The target is the protein with UniProt accession Q960A1: LKGDRIELLLPKNIDQFKKFKKDRTVISSGLITRFVSTRNPKEFSQKWISTKYVKEFNEITVNKDSVVVGAALNIQKMADTLTSSLSINIGKEIDSFIQKFSSPQIANFATWTGAIISGAKSSLSVSDLLILFNVLDAKLTLLNNSGELTQVAIEEFAEKKLFATHTIVNAIFSRSLTGFLFCLKLGETSEQDSTNFNFAALVGNQVSRIFVGLGGQPKRLTSLEVHIDAL

The starting antibody Fv, numbered sequentially along each chain: VH: EVQLVQSGGGLVKPGGSLRLSCAASGFTFSSYAMNWVRQAPGKGLEWVSYIWSSSSYKTYADSVKGRFTISRDNAKNSLYLQMNSLRAEDTAVYYCARGYLNYYYGMDVWGQGTMVTVSS VL: DIQMTQSPSSVSASIGDRVTITCQASQSITSWLAWYQQKPGKAPKLLIYAASSLQSGVPSRFSGSGSGTYFTLTISSLQAEDFAVYFCQQSHKTPWTFGGGTKVDIK

This is the structural model for those sequences.
């Protein structure tokens, strides 16, 4: 009433998003109405911008050599896209692994970007989606506050804390990946609980990729990769 | 056969306008990003403009911002460059080139080039 | 903008020679670099993407290496059809920028 108003922008395309982003806090929630309804009045003067309705953030592009998944897609939609676009051995393991760490309710509403950013921020938590992105050699397209595009490997995004200064536009995966993907998650009770340890390996590709999650960023096991590639 | 066939070049006086066209065939045009790249006579390559598979993201080199407009018609498999307020330094061969939303893979298919001459 | 500096601007070489062309970026572009070949009167042709990945149909005598700010294109044994101008191009950050080109001439 008095000038305390919620300011949430809902841009329809990336051109609008980059024009309006400025210093606004990005909301990556798939449930915008629920996000807004859970705010208390003191938050109404905060400035927010949503990715939910940005056309380009909701797009999927499958080319000969790559698959691109927009930043506003939910985890289940991303998983379905990768499963159908990558080799059958890799796709089956992605589908199986996603079911182990994300309930159908969460996977159909939570965005993959929210999960990736949460994992990249943590120095102690073990992120299942982050290790999956690492083992699949994911690349990210990022948008800075000046509207410039930058492309980085998933490792660089987390290591350089680029989530603080950039918005994720999409993720890119190579369709040339071959071999067998193996993913493991260990929690305390159910598979839906937090992860204490995870492991992901892609072997039989030209260069193996092997990662372990013990807390914070996944660690690449390059010595093991060299040994496996020598067999 | 994957092809980009260009048309629309020519001689134009300074301050004039010209529209370049690029017709795609042999691939799903709507799945690719597209570029314009120019080359002044005897000079190197200069990127001019880029458009995503949707028409919503467009970007331009500083030298052409406000004067050039990139567009596409996915139903007609066609890419366009509208060039206004032309200057002598815009004289070049203009290429259309297929790219990816993932810039990692470069520009893998190029048109034959169209000459634009801006001269009084 | 990211400046791309190629060297040398030209090189004279004989068939069978090993030719190395360098490209330096004004800031890190990690591995987001492509190499193009251009023959007189023709459009550029993609040779290498992602600094070191060989484009389909490109002869194995072409190779690329580097990361960060320093990149090379190597032709291990120059052939008659390799006399052309070569360009690097970064795709790390918009606007995309090309190097000035390197002309490879017959000696």
């Amino acid at each position: 009433l008095k000038g305390d108003r919620i300011e949430l922008l809902l841009p329809k395309n990336i051109d609008q998003f980059k024009k309006f982003k400025k210093d606004r806090t990005v909301i990556s929630s798939g449930l915008i109405t629920r996000f807004v309804s859970t705010r208390n009045p003191k938050e109404f003067s905060q400035k927010w911008i949503s990715t939910k309705y940005v056309k380009e953030f909701n797009e999927i592009t499958v080319n000969k050599d790559s698959v691109v998944v927009g930043a506003a897609l939910n985890i289940q939609k991303m998983a379905d896209t990768l499963t159908s676009s990558l080799s059958i051995n890799i796709g089956k393991e992605i589908d199986s692994f996603i079911q182990k760490f994300s309930s159908p309710q969460i996977a159909n509403f939570a965005t993959w970007t929210g999960a990736i950013i949460s994992g990249a921020k943590s120095s102690l938590s073990v992120s299942d989606l982050l290790i999956l992105f690492n083992v699949l050699d994911a690349k990210l397209t990022l948008l800075n506050n000046s509207g410039e595009l930058t492309q980085v490997a998933i490792e660089e995004f987390a290591e350089k804390k680029l989530f603080a200064t950039h918005t994720i536009v999409n993720a890119i995966f190579s369709r040339s990946l071959t071999g067998f993907l193996f993913c493991l998650k260990l929690g305390e009770t159910s598979e839906q609980d937090s992860t204490n340890f995870n492991f992901a390996a892609l072997v039989g590709n030209q260069v193996s990729r092997i990662f372990v999650g013990l807390g914070g960023q996944p660690k690449r096991l390059t010595s093991l990769e060299v040994h496996i590639d020598a067999l | 056969e994957v092809q980009l066939v260009q048309s629309g070049g020519g001689l134009v006086k300074p301050g004039g306008s010209l529209r370049l066209s690029c017709a795609a065939s042999g691939f799903t045009f709507s799945s690719y990003a597209m570029n314009w790249v120019r080359q002044a006579p005897g000079k190197g390559l200069e990127w001019v403009s880029y458009i995503w598979s949707s028409s919503s993201y467009k970007t331009y080199a500083d030298s052409v911002k406000g004067r050039f407009t990139i567009s596409r018609d996915n139903a007609k498999n066609s890419l366009y460059l509208q060039m206004n307020s032309l200057r002598a330094e815009d004289t070049a061969v203009y290429y259309c080139a297929r790219g990816y939303l993932n810039y990692y893979y470069g520009m893998d298919v190029w048109g034959q080039g169209t000459m634009v001459t801006v001269s009084s | 903008d990211i400046q791309m500096t190629q060297s040398p601007s030209s090189v004279s070489a004989s068939i069978g020679d090993r030719v190395t062309i360098t490209c330096q970026a004004s800031q890190s572009i990690t591995s987001w670099l492509a190499w193009y070949q251009q023959k007189p009167g023709k459009a550029p042709k993609l040779l290498i993407y992602a600094a070191s990945s060989l484009q389909s149909g490109v002869p194995s005598r072409f190779s690329g290496s580097g990361s960060g700010t320093y990149f090379t294109l190597t032709i291990s044994s120059l052939q008659a059809e390799d006399f052309a101008v070569y360009f690097c191009q970064q795709s790390h950050k918009t606007p995309w920028t090309f190097g000035g080109g390197t002309k490879v001439d017959i000696k």

All structures and outcomes here are computed, so each verdict comes from a model and not from a binding experiment.

## Variant 1

With heavy-chain Y100→T/light-chain H92→V, in CDR-H3 and CDR-L3, predicted binding is reduced. Neither this variant nor the start is placed reliably on the target, so contacts cannot explain the drop. The start remains the reference, meaning the best design so far.

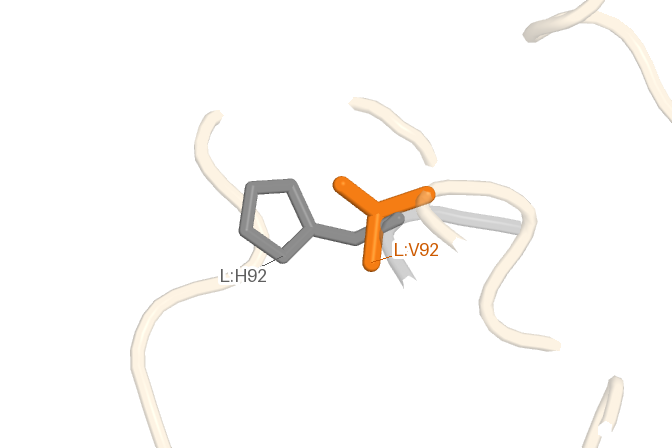
Light-chain H92→V, old side chain in gray overlaid on the new in orange, with no target residue (blue in close-ups) near enough to draw. Throughout, dashed lines are the polar contacts of just the one model drawn; some don't hold up in repeat predictions, and the text doesn't count them.

## Variant 2

Heavy-chain Y100→N/light-chain H92→W leaves predicted binding essentially unchanged. Neither new side chain keeps a consistent contact with the target, and the reference stays.

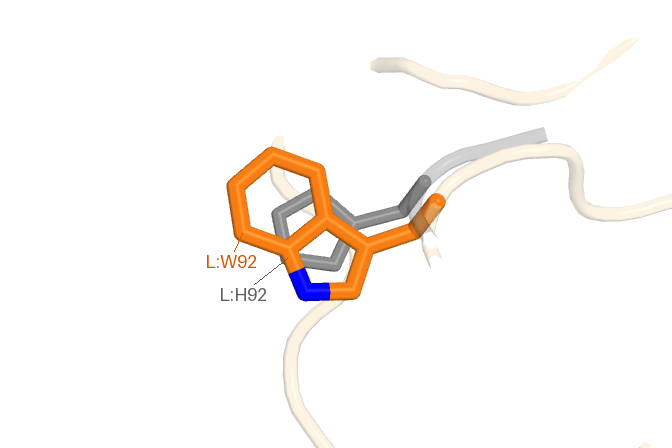
Light-chain H92→W, with no target residue close enough to show.

## Variant 3

The CDR-L3 pair light-chain S91→N/H92→W underperforms in silico. The model finds no dependable binding mode, which leaves the cause open.

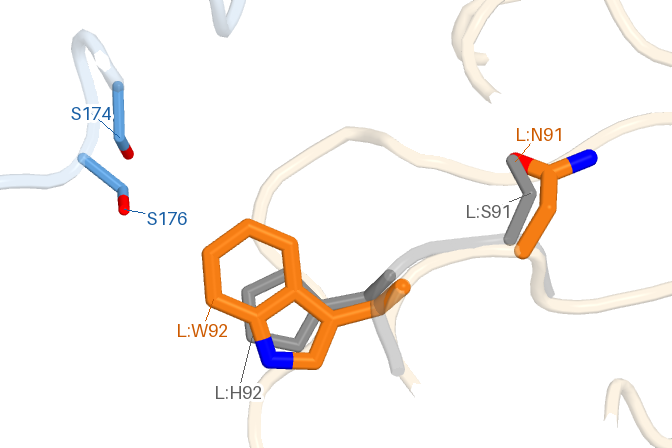
Light-chain S91→N/H92→W with target S174 and S176.

## Variant 4

For light-chain T30→S/H92→Y, predicted binding is improved, and this becomes the reference. The Fv now has a defined pose. Light-chain Y92 lies against target T150 and V152, hydrogen bonds to target E156, and makes a backbone-to-backbone hydrogen bond with target Q151. Light-chain S30, in CDR-L1, only grazes target E156.

Tyrosine plausibly suits this site because its ring can cover a strand while its hydroxyl reaches a polar partner. Still, the mutations arrive together, so neither gets sole credit.

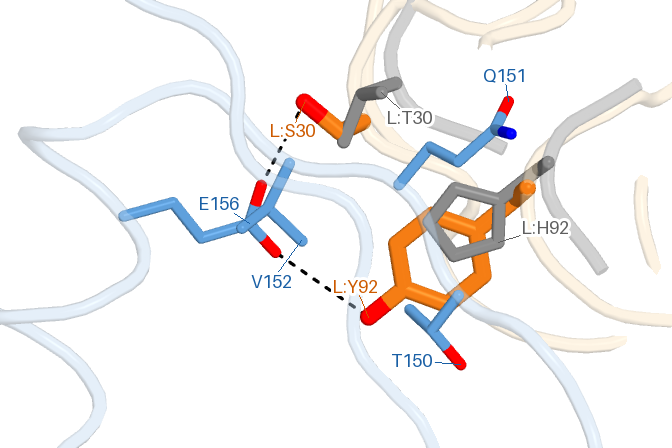
Light-chain T30→S/H92→Y with target T150, Q151, V152 and E156.

## Variant 5

Heavy-chain Y57→H/light-chain S30→T is predicted to be severely damaging. In the reference, Y57 of CDR-H2 rests against target K18 and L149 and hydrogen bonds to the backbone of target G147. The variant has no reliable pose. Histidine may be too short to replace those contacts, but the light-chain reversion could also be responsible.

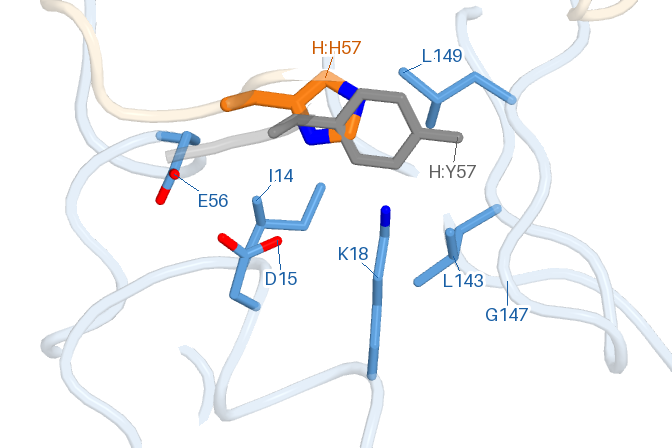
Heavy-chain Y57→H amid target residues including K18, G147 and L149.

## Variant 6

With heavy-chain S56→F/light-chain S30→T, predicted affinity is far lower. S56 of CDR-H2 touches and hydrogen bonds to target E56 in the reference, whereas the variant's placement is uncertain. Phenylalanine removes a hydroxyl and may crowd this acidic site, though its effect cannot be separated from the reversion.

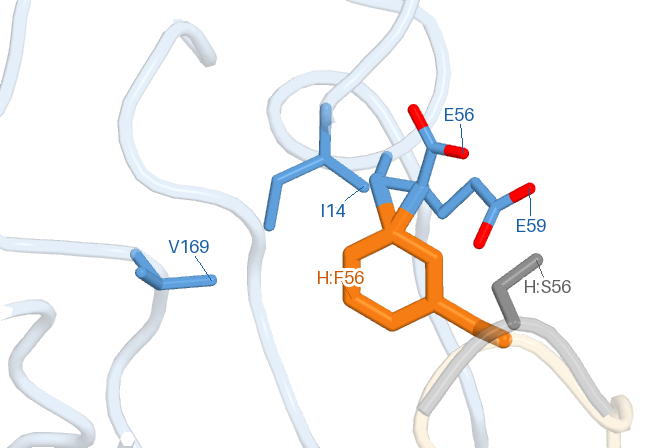
Heavy-chain S56→F with target I14, E56, E59 and V169.

## Variant 7

Heavy-chain T59→W, in CDR-H2, outperforms the reference by a wide margin in silico and is carried forward. Neither threonine nor tryptophan holds a steady target contact here, so direct contacts do not explain the gain.

Elsewhere in the heavy chain, S31 now meets target N63, S54 hydrogen bonds to target E59, and S56 leans on target K55. Heavy-chain W52 leaves target I14 and L149, and heavy-chain S56 loses its hydrogen bond to target E56. The large ring may act indirectly, by changing how the loop sits.

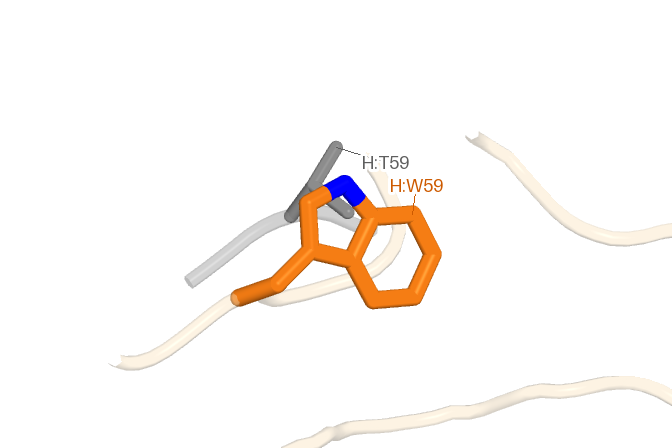
Heavy-chain T59→W, with no target residue within drawing range.

## Variant 8

For heavy-chain N102→V, in CDR-H3, the predicted effect is negative. Both side chains contact target I172. Light-chain Y92 gains packing against target E156, but heavy-chain S31, S56 and Y105 lose theirs against target N63, K55 and D65, respectively. A hydrophobic neighbor apparently does not make a nonpolar, branched residue the better fit.

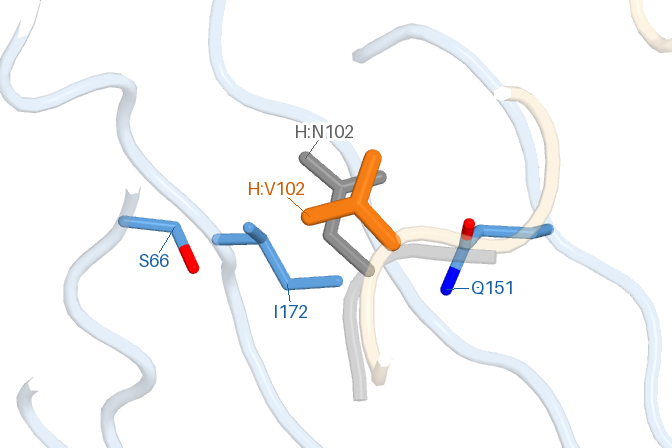
Heavy-chain N102→V with target S66, Q151 and I172.

## Variant 9

Heavy-chain S31→T, in CDR-H1, lowers predicted affinity. Serine sits against target N63, while threonine sits against target T61 and makes a backbone hydrogen bond to N63. Heavy-chain Y32 and W52 gain contacts, but heavy-chain S54 loses its bond to target E59, and heavy-chain S56 its packing with target K55 and E56. The added methyl may shift the fit at the expense of those serines.

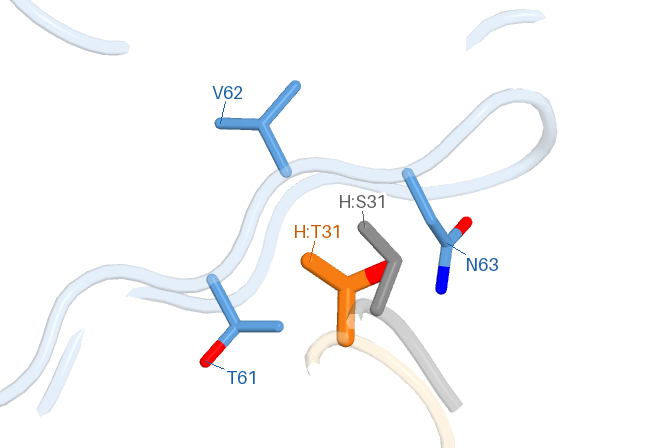
Heavy-chain S31→T with target T61, V62 and N63.

## Variant 10

After heavy-chain S56→Y, predicted binding is sharply reduced. The serine nestles against target K55 and E56 and hydrogen bonds to target E59; with tyrosine, no trustworthy pose remains. This mutation stands alone and retains a hydroxyl, so bulk is the likely problem, consistent with the phenylalanine variant.

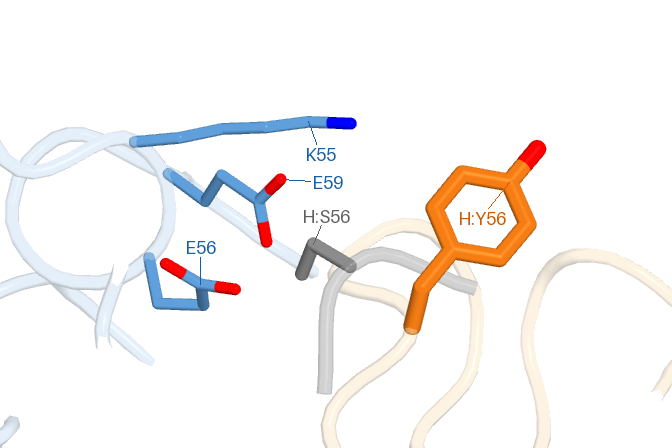
Heavy-chain S56→Y with target K55, E56 and E59.

## Variant 11

Heavy-chain N102→D is predicted to be slightly advantageous and joins the reference. Aspartate keeps the contact with target I172 and adds packing and a salt bridge with target K139. It is nearly the same shape as asparagine, so the small gain probably comes from matching the lysine's charge without disturbing the fit.

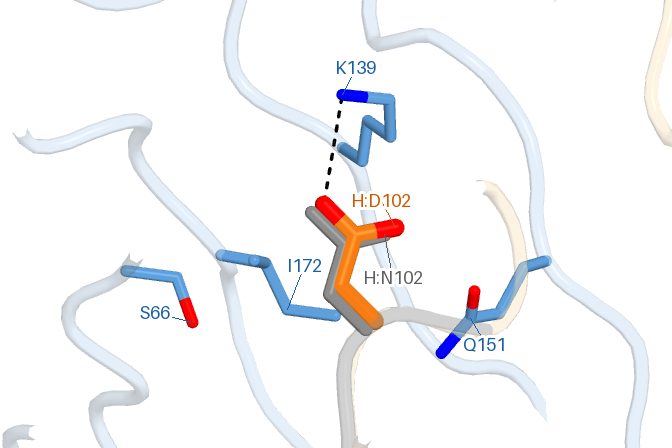
Heavy-chain N102→D with target S66, K139, Q151 and I172.

## Variant 12

Heavy-chain Y104→S, in CDR-H3, is predicted to be tolerated, with no clear gain, so the reference keeps tyrosine. The ring's packing against target K139 gives way to a serine hydrogen bond with the same lysine. Among other shifts, light-chain Y92 gains packing with target Q151 and E156, while heavy-chain S31 loses it with target N63. These exchanges seem to cancel.

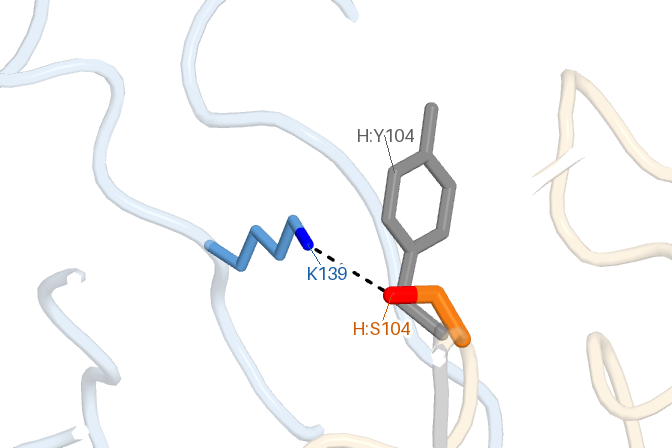
Heavy-chain Y104→S with target K139.

## Variant 13

Heavy-chain S54→M/Y57→V underperforms in silico. Methionine gives up the serine's hydrogen bond to target E59 and only brushes target E59 and T61. Valine keeps the tyrosine's contact with target I14 but trades target L149 for E56, and neighboring CDR-H2 contacts rearrange. Either the lost hydrogen bond or the lost ring could account for the decline.

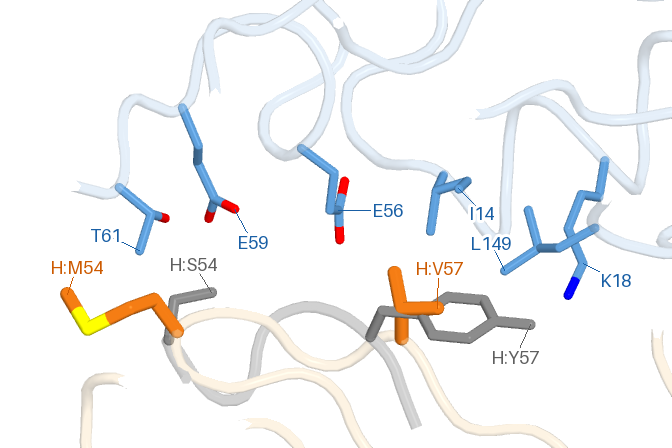
Heavy-chain S54→M/Y57→V with target residues including I14, E56, E59, T61 and L149.

## Variant 14

With heavy-chain D102→E, predicted affinity is lower. Glutamate still touches target I172 but loses the salt bridge to target K139, instead hydrogen bonding to target N63 and S66 and lying against S66 and V68. Heavy-chain S56 also swaps its hydrogen bond from target E59 to E56. The extra methylene appears to carry the charge away from its partner.

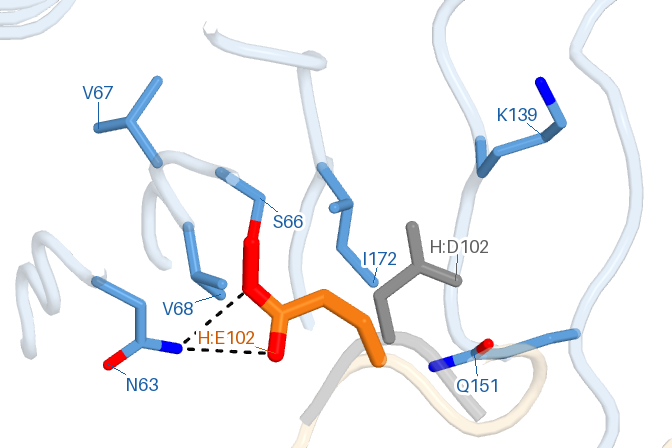
Heavy-chain D102→E with target residues including N63, S66, V68, K139 and I172.

## What the predictions favor

The best design is variant 11, which carries light-chain T30→S/H92→Y and heavy-chain T59→W/N102→D. Its predicted binding is greatly improved over the start, and its interface is modelled with confidence.

Its sequence: VH: EVQLVQSGGGLVKPGGSLRLSCAASGFTFSSYAMNWVRQAPGKGLEWVSYIWSSSSYKWYADSVKGRFTISRDNAKNSLYLQMNSLRAEDTAVYYCARGYLDYYYGMDVWGQGTMVTVSS VL: DIQMTQSPSSVSASIGDRVTITCQASQSISSWLAWYQQKPGKAPKLLIYAASSLQSGVPSRFSGSGSGTYFTLTISSLQAEDFAVYFCQQSYKTPWTFGGGTKVDIK

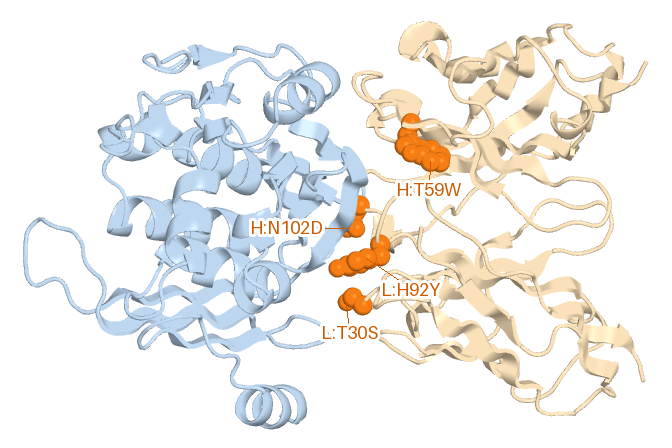
The final complex, target in pale blue and binder in pale orange, with side chains that differ from the start as orange spheres.

On the light chain, the predictions favor Y92, paired with S30. Light-chain W32, Y92, K93 and T94 hold the target strand from E148 to V152, partly through backbone hydrogen bonds, and Y92 also reaches target E156.

On the heavy chain, they favor small polar side chains at 54 and 56, facing target K55, E56 and E59, and serine at 31 beside target N63. Tryptophan at heavy-chain 59 is strongly preferred despite having no steady contact. Heavy-chain Y57, over target I14 and L149, looks worth keeping, although it is never changed alone. In CDR-H3, position 102 does best with a short acid beside target K139, while 104 accepts tyrosine or serine.

The heavy-chain changes to avoid, by these predictions, are threonine at 31, valine or glutamate at 102, and above all a bulky aromatic at 56.